# Engineering a nanobody against a Burkholderia DUF4406 protein

The target was a DUF4406 domain-containing protein from Burkholderia.

Target sequence: MKVYLSGPISGIEKGNKPLFDAETVRLRALGYEVINPWELNPEEGADWMECMLVDLPAVKSCHAIALLPGWIFSNGAQMEYITARKYGLVVLHAADIVEEVAA

Starting nanobody, numbered sequentially along the chain: QLQLVESGGGLVQAGGSMRLSCAASGFPSGYAMGWHRQAPGKQRELVAKINIFLGGYDDSVKGRFTISRDNTKNTVYLQMNSLKVEDTAVYYCAAIQEGYITMDFYWGQGTQVTVSS

Modelled complex:
């Protein structure tokens, strides 16, 4: 099951990368294929629109979106959420994903 | 040139309602808008924020407060219902510019909201 991690980056220390990376490790250990936007766009000086042009097609390619805390306050995460809803992805909060992926 | 002007604050009894307004001038239409509050002796905290598509709320006000935006008037509103004494604070309007990892705030002067028991 392929999952896109979505959450706030702007205005957070280190672009919230520690949380994105920790959740990526945790979810992969549960058997999920995880798309982490920091792995797609690793440069901190990157342009916001250029990052979204990479991230939104990646959302479309997933089966689910996993929302991190504070996603509702982020323009980028809201666009990812709306894209996920448009393409029928399962919408989950990352904190609720605690069981191994079903075989 | 960039200016945010809050209005609508005042004294209200607990359980009552109040509507705050924030007139914005000089801001591009793509800015997110928000309301923060600062109670005496506390840090300024986010209350509600409206982006292009969705509004979000702090848990302490969810279900009681509603943020809305009228782009024809460049005005953001905060409708506050079922007010509690703990909602007493100076309420600040904010315009928020988001970069990839950056977030810049532009603040209004604040309007006092006082909820009496």
């Amino acid at each position: 099951m392929k999952v896109y991690l979505s959450g706030p980056i702007s205005g957070i220390e280190k672009g919230n990368k520690p949380l994105f990376d920790a959740e990526t490790v945790r979810l992969r250990a549960l058997g999920y294929e995880v798309i982490n936007p920091w792995e797609l766009n690793p440069e901190e000086g990157a342009d916001w629109m250029e990052c979204m042009l990479v991230d939104l097609p990646a959302v479309k390619s997933c089966h689910a979106i996993a929302l991190l805390p504070g996603w509702i306050f982020s323009n980028g995460a809201q666009m990812e959420y709306i894209t996920a809803r448009k393409y029928g992805l399962v919408v989950l909060h990352a904190a609720d994903i605690v069981e191994e992926v079903a075989a | 040139q960039l200016q945010l002007v809050e209005s609508g604050g005042g004294l209200v009894q607990a359980g009552g309602s109040m509507r705050l307004s924030c007139a914005a001038s000089g801001f591009p239409s793509g800015y997110a808008m928000g309301w923060h509050r600062q109670a005496p002796g506390k840090q300024r905290e986010l209350v509600a924020k409206i982006n292009i598509f969705l509004g979000g709320y702090d848990d302490s006000v969810k279900g009681r407060f509603t943020i809305s935006r009228d782009n024809t008037k460049n005005t953001v509103y905060l409708q506050m219902n079922s007010l509690k004494v703990e909602d007493t604070a100076v309420y600040y309007c904010a315009a928020i510019q988001e970069g990839y990892i950056t977030m810049d705030f532009y603040w209004g002067q604040g309007t006092q909201v006082t909820v009496s028991s």

All structures and effects on binding described here were inferred by computation, and none was observed experimentally.

## Round 1: Leu54Asn

Leu54Asn replaced a hydrophobic side chain in the binder's CDR2 with a polar amide. The starting design, which served as the parent, could not be placed reliably on the target, so the leucine's contacts were unknown.

The change was predicted to be deleterious and was dropped. The variant could not be placed either, leaving no structural explanation.

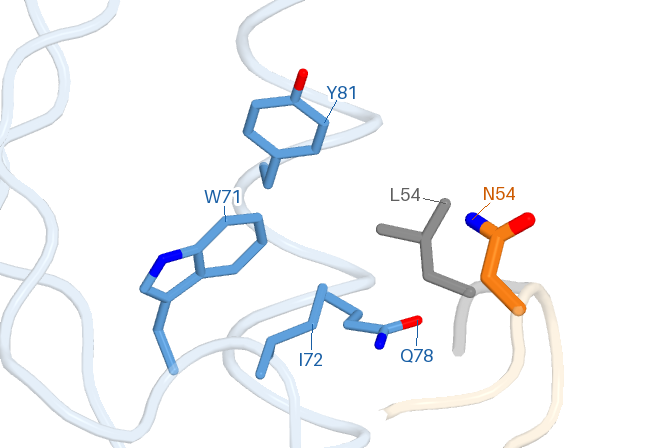
Leu54Asn, with the old side chain in gray, the new one in orange and target Trp71, Ile72, Gln78 and Tyr81 in blue. Throughout, dashed lines are the polar contacts of just the one model drawn; a bond that most other predictions lack is treated as absent in the text.

## Round 2: Lys49Glu

Lys49Glu reversed a charge in CDR2, at another position whose partners were unknown.

The variant ranked worse, and lysine stayed. With neither binding mode well defined, the loss could not be traced to a contact.

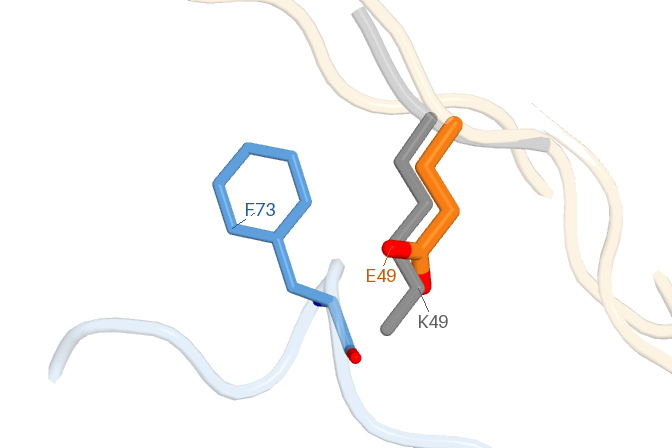
Lys49Glu with target Phe73.

## Round 3: Gly99Pro

Gly99Pro exchanged a flexible CDR3 glycine, which had no assignable contacts, for a rigid proline.

Computed binding went down, and the parent was kept. Proline may have restricted the loop unfavorably, but the modelled complex was too uncertain to show this.

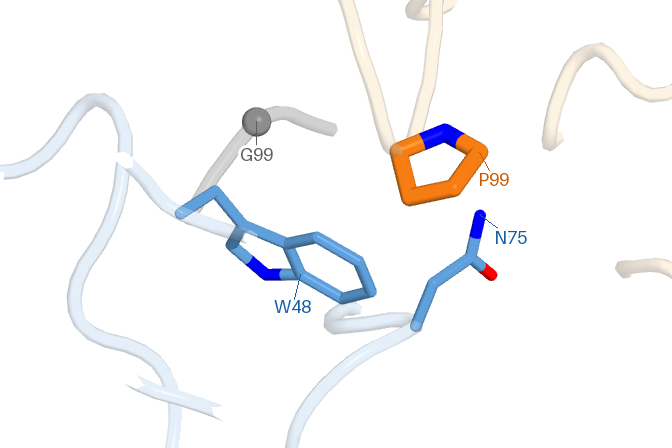
Gly99Pro with target Trp48 and Asn75, the old binder superimposed on the new pose.

## Round 4: Ile52Phe

Ile52Phe put an aromatic ring in place of a branched aliphatic side chain in CDR2. What the isoleucine touched was unknown.

The change was predicted to be beneficial, and the variant became the parent. The nanobody now adopted a credible pose, with its Phe52 resting against Asn75 in a target helix. The flat ring probably offered a better packing surface than isoleucine had.

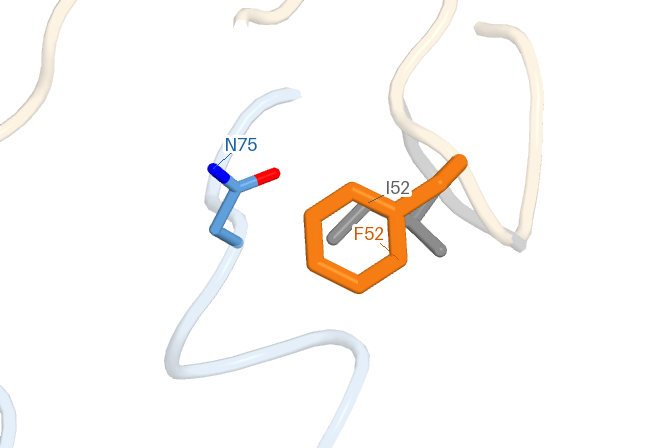
Ile52Phe with target Asn75.

## Round 5: Phe53Asn and Ile101Met

This round combined Phe53Asn in CDR2 with Ile101Met in CDR3. The phenylalanine lay against target Gln78, Met79 and Ile82. The isoleucine touched target Ile9, Trp38 and Glu44 and shared a backbone hydrogen bond with target Gly11.

The pair was expected to hurt and was discarded. The binding mode became uncertain again. Losing a ring from a largely hydrophobic patch was a plausible cause, but the two effects could not be separated.

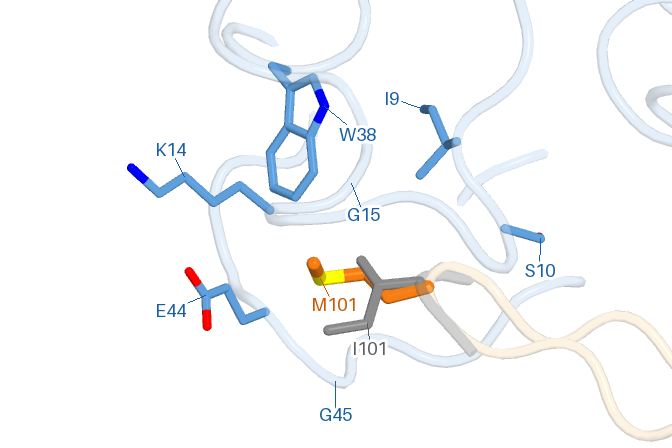
Ile101Met with target residues including Ile9, Gly15, Trp38 and Glu44.

## Round 6: Met103Asn

Met103Asn introduced a shorter, polar side chain in CDR3, where methionine leaned on target Ser10.

The variant ranked worse and was set aside. It had no dependable placement on the target, an effect that the methionine's modest contact did little to explain.

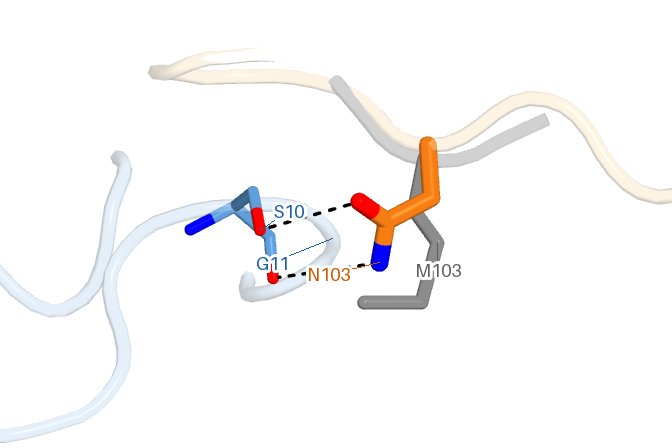
Met103Asn with target Ser10 and Gly11.

## Round 7: Tyr100Arg

Tyr100Arg altered a CDR3 residue surrounded by target Ile9, Trp38, Asn41, Ala46 and Cys51. The tyrosine's backbone hydrogen-bonded to target Ser10, and its side chain to the backbone of target Asn41.

Computed binding went up, and the change was carried forward. Arginine gave up the contact with target Ile9, kept the others and added a hydrogen bond to the backbone of target Glu43. Its long stem apparently preserved the packing while its guanidinium group reached more carbonyls than a hydroxyl could. The positive charge may also have suited this acidic target loop.

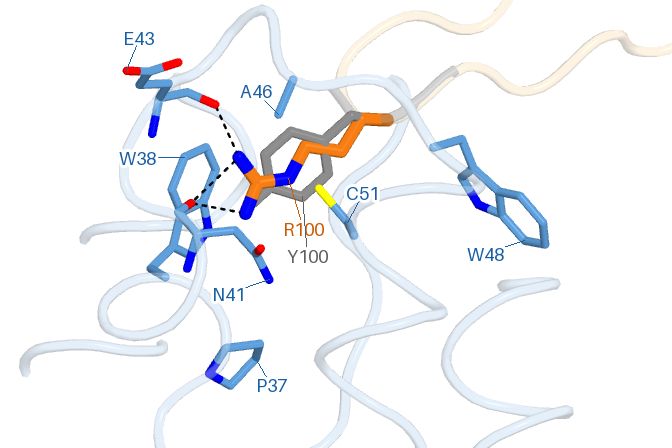
Tyr100Arg with target residues including Trp38, Asn41, Glu43, Ala46 and Cys51.

## Round 8: Leu54Gly

Leu54Gly removed a CDR2 side chain that nestled among target Trp71, Ile72, Gln78 and Tyr81. The leucine's backbone also hydrogen-bonded to that glutamine.

The change was predicted to be strongly deleterious and was rejected. No reliable pose remained, suggesting that leucine anchored CDR2 in this mostly nonpolar patch. That role would also fit the result with asparagine in round 1.

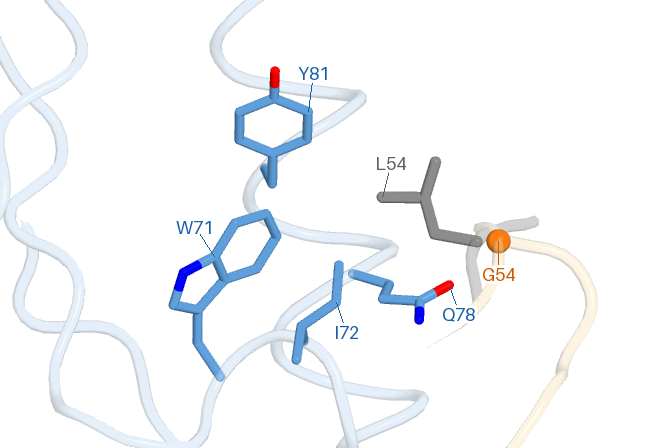
Leu54Gly with target Trp71, Ile72, Gln78 and Tyr81, the variant superimposed on the parent's pose.

## Round 9: Asn51Gly and Met103Ala

Asn51Gly and Met103Ala trimmed side chains in CDR2 and CDR3, respectively. The asparagine packed against target Asn75 and Gln78, hydrogen-bonding to the former, while the methionine contacted target Ser10.

Together they ranked better, giving a new parent. Both small residues only grazed the target, and binder Glu98 lost its packing against target Asn75. However, binder Phe52 gained a backbone hydrogen bond to target Asn75 and contact with target Met79, and the backbone of binder Phe53 bonded to target Gln78. Removing bulk may have let CDR2 settle against the helix, although neither change could be credited alone.

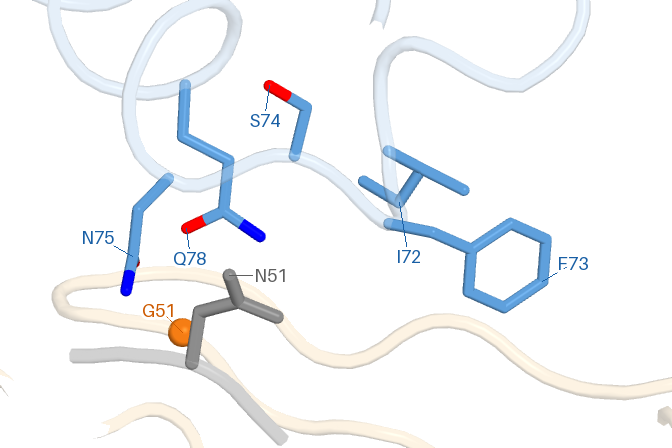
Asn51Gly with target Ile72, Phe73, Ser74, Asn75 and Gln78.

## Round 10: Phe53His

Phe53His substituted a smaller, more polar ring in CDR2. Phenylalanine covered target Met79 and Ile82, with its backbone bonded to target Gln78.

Computed binding fell, so phenylalanine stayed. Histidine lost these interactions and merely brushed target Gln78. The nonpolar methionine and isoleucine seemed to need a hydrophobic partner, consistent with round 5.

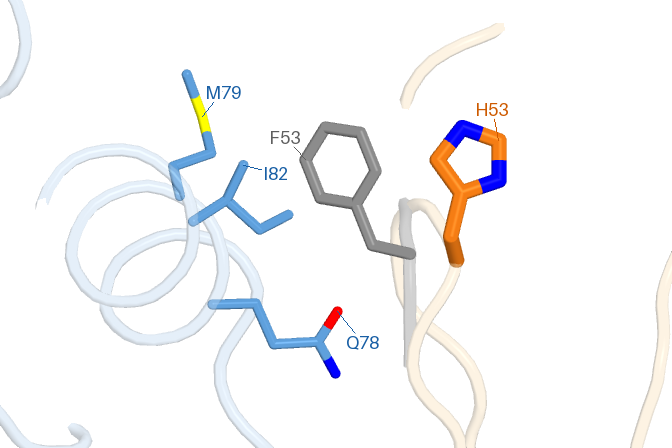
Phe53His with target Gln78, Met79 and Ile82.

## Round 11: Gly51Trp

Gly51Trp placed the largest side chain at a CDR2 position where glycine had only marginal contact with target Asn75 and Gln78.

The variant ranked far worse and was dropped. Tryptophan packed against target Trp48, Asn75 and Met79, and binder Glu98 regained its packing with that asparagine. Binder Phe52, however, lost both its packing and its backbone hydrogen bond. The bulky ring probably made its contacts by displacing a more valuable neighbor.

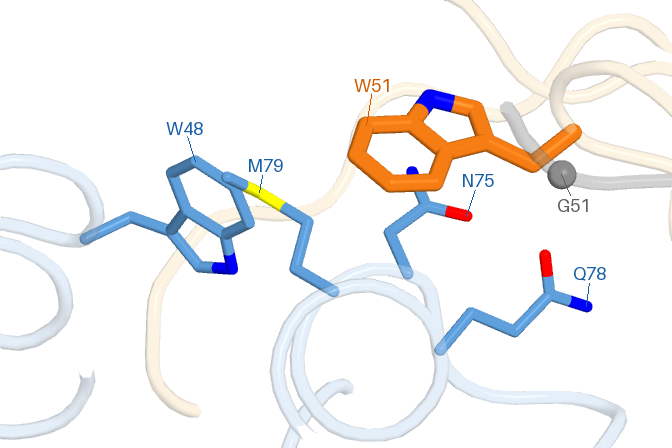
Gly51Trp with target Trp48, Asn75, Gln78 and Met79.

## Round 12: Leu54Gly

Leu54Gly was tested again, now in the parent from round 9. The leucine still sat among target Trp71, Ile72, Gln78 and Tyr81, with its backbone bonded to the glutamine.

Computed binding dropped sharply, and leucine was retained. Glycine kept only a faint contact with target Gln78 and no hydrogen bond, supporting the idea that the leucine side chain held this part of the loop in place.

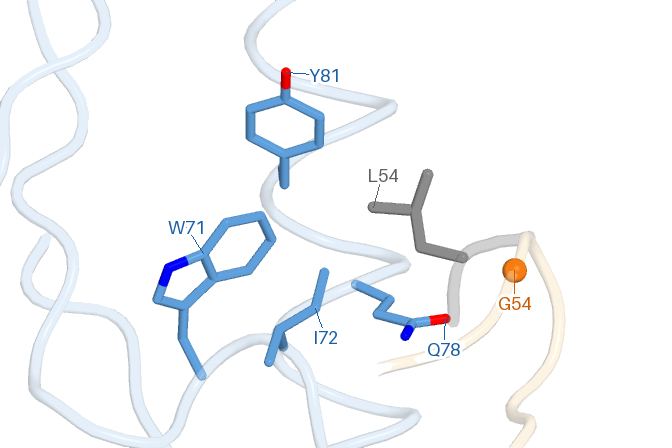
Leu54Gly with target Trp71, Ile72, Gln78 and Tyr81.

## Round 13: Glu98Lys

Glu98Lys reversed a charge in CDR3. The glutamate touched target Ser10 and hydrogen-bonded to both the backbone and the side chain of target Asn75.

The change was expected to hurt greatly and was not kept. The variant could not be positioned with confidence. A carboxylate accepts hydrogen bonds from amide NH groups, whereas a charged lysine side chain only donates them, so the link to target Asn75 was probably broken.

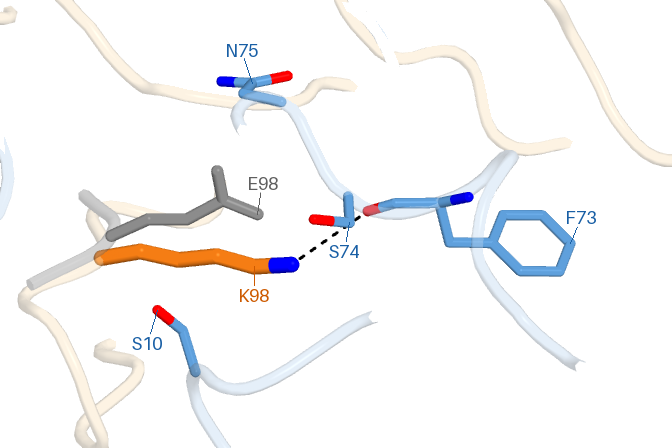
Glu98Lys with target Ser10, Phe73, Ser74 and Asn75.

## Round 14: Ala32Ser and Phe52Ser

Ala32Ser in CDR1 was paired with Phe52Ser in CDR2. The alanine scarcely reached target Asn75. The phenylalanine packed against target Asn75 and Met79 and bonded to the asparagine through its backbone.

The combination was predicted to be deleterious, and the parent stood. Binder Ser32 formed a hydrogen bond to target Asn75, and binder Ser52 kept the backbone bond, but the ring's packing vanished. Binder Glu98 also lost a hydrogen bond to target Asn75, and binder Ile101 lost contact with target Glu44. The new bond apparently could not offset these losses, though neither change was tested alone.

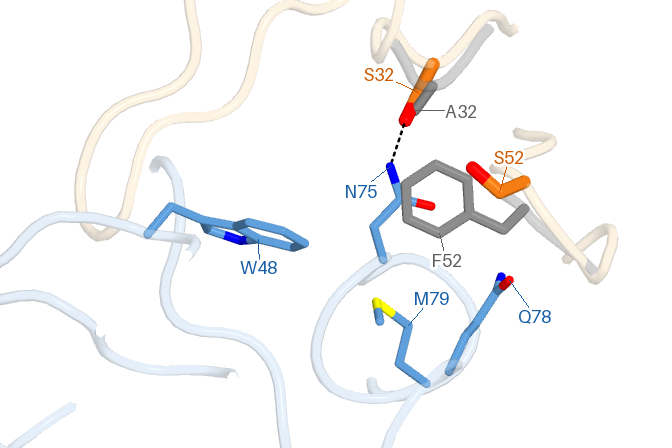
Phe52Ser and Ala32Ser with target Trp48, Asn75, Gln78 and Met79.

## Round 15: Glu98Thr

Glu98Thr put a short, neutral residue in place of the CDR3 glutamate that touched target Ser10 and hydrogen-bonded to target Asn75.

The variant ranked far worse and was discarded. Threonine maintained the serine contact but made no bonds to the asparagine, presumably for lack of reach. This suggested that the penalty in round 13 reflected the loss of glutamate and not simply the arrival of a positive charge.

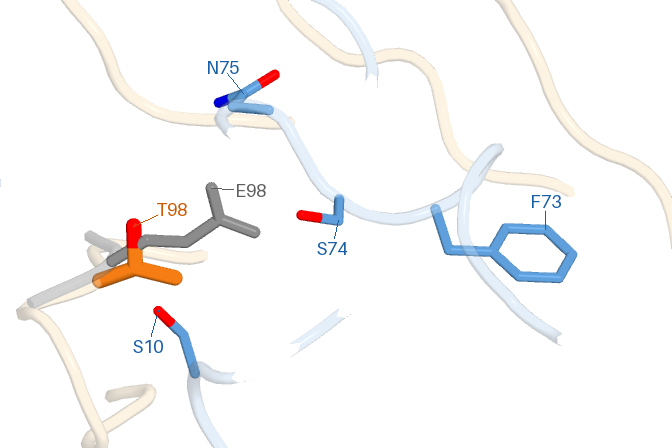
Glu98Thr with target Ser10, Phe73, Ser74 and Asn75.

## Round 16: Leu54Gly and Tyr57Glu

Leu54Gly was combined with Tyr57Glu, also in CDR2. The leucine occupied the patch formed by target Trp71, Ile72, Gln78 and Tyr81, whereas the tyrosine only skimmed target Phe73.

Computed binding went down, and the parent was kept. Glycine again lost the leucine's packing and backbone bond, and glutamate remained as peripheral as tyrosine. Binder Phe52 lost its packing, while binder Phe53 gained contact with target Asn75 but lost its bond to target Gln78. The penalty was milder than for Leu54Gly alone, for reasons the contacts did not reveal.

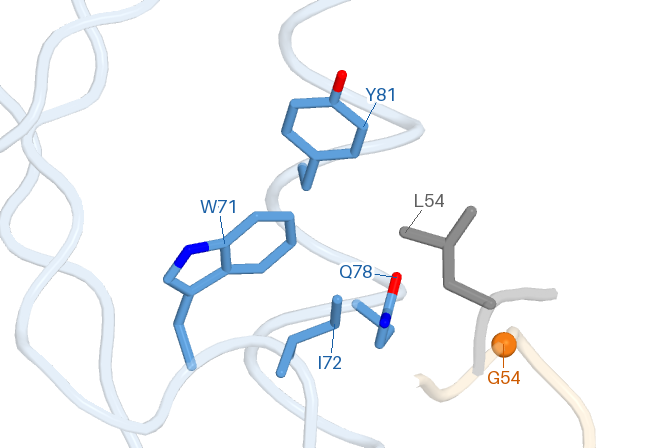
Leu54Gly with target Trp71, Ile72, Gln78 and Tyr81.

## The final design and what the target favors

The best design was the parent established in round 9, carrying Asn51Gly, Ile52Phe, Tyr100Arg and Met103Ala. It ranked far better than the start, and its interface was predicted with moderate confidence.

Final sequence: QLQLVESGGGLVQAGGSMRLSCAASGFPSGYAMGWHRQAPGKQRELVAKIGFFLGGYDDSVKGRFTISRDNTKNTVYLQMNSLKVEDTAVYYCAAIQEGRITADFYWGQGTQVTVSS

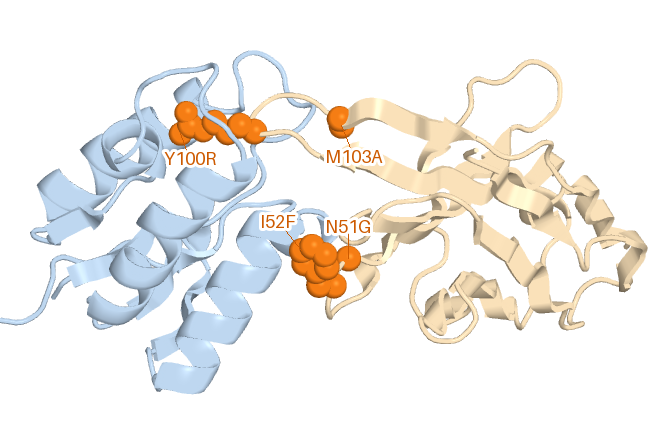
The final complex, with the target in pale blue, the binder in pale orange and side chains that differ from the start as orange spheres.

In CDR2, the predictions favored a hydrophobic run against the target's helical surface. Binder Phe52 met target Asn75 and Met79, binder Phe53 covered target Met79 and Ile82, and binder Leu54 filled the patch around target Trp71 and Tyr81. All three also made backbone hydrogen bonds. Nearby, binder Lys49 and framework Leu46 contacted target Phe73.

In CDR3, the predictions favored a long hydrogen-bond acceptor, Glu98, facing target Asn75, and a long donor, Arg100, reaching the backbone of target Asn41 and Glu43. The binder's backbone from Gly99 to Ile101 bonded to target Ser10 and Gly11, with the isoleucine side chain against target Trp38. Small residues at binder positions 51 and 103 were favored as a pair.

The binder changes to avoid, by these predictions, were bulk at position 51, small or polar residues at 52 to 54, charge reversal at 49, loss of Glu98, proline at 99 and asparagine at 103. New contacts were not expected to help when they came at the cost of the CDR2 packing already in place.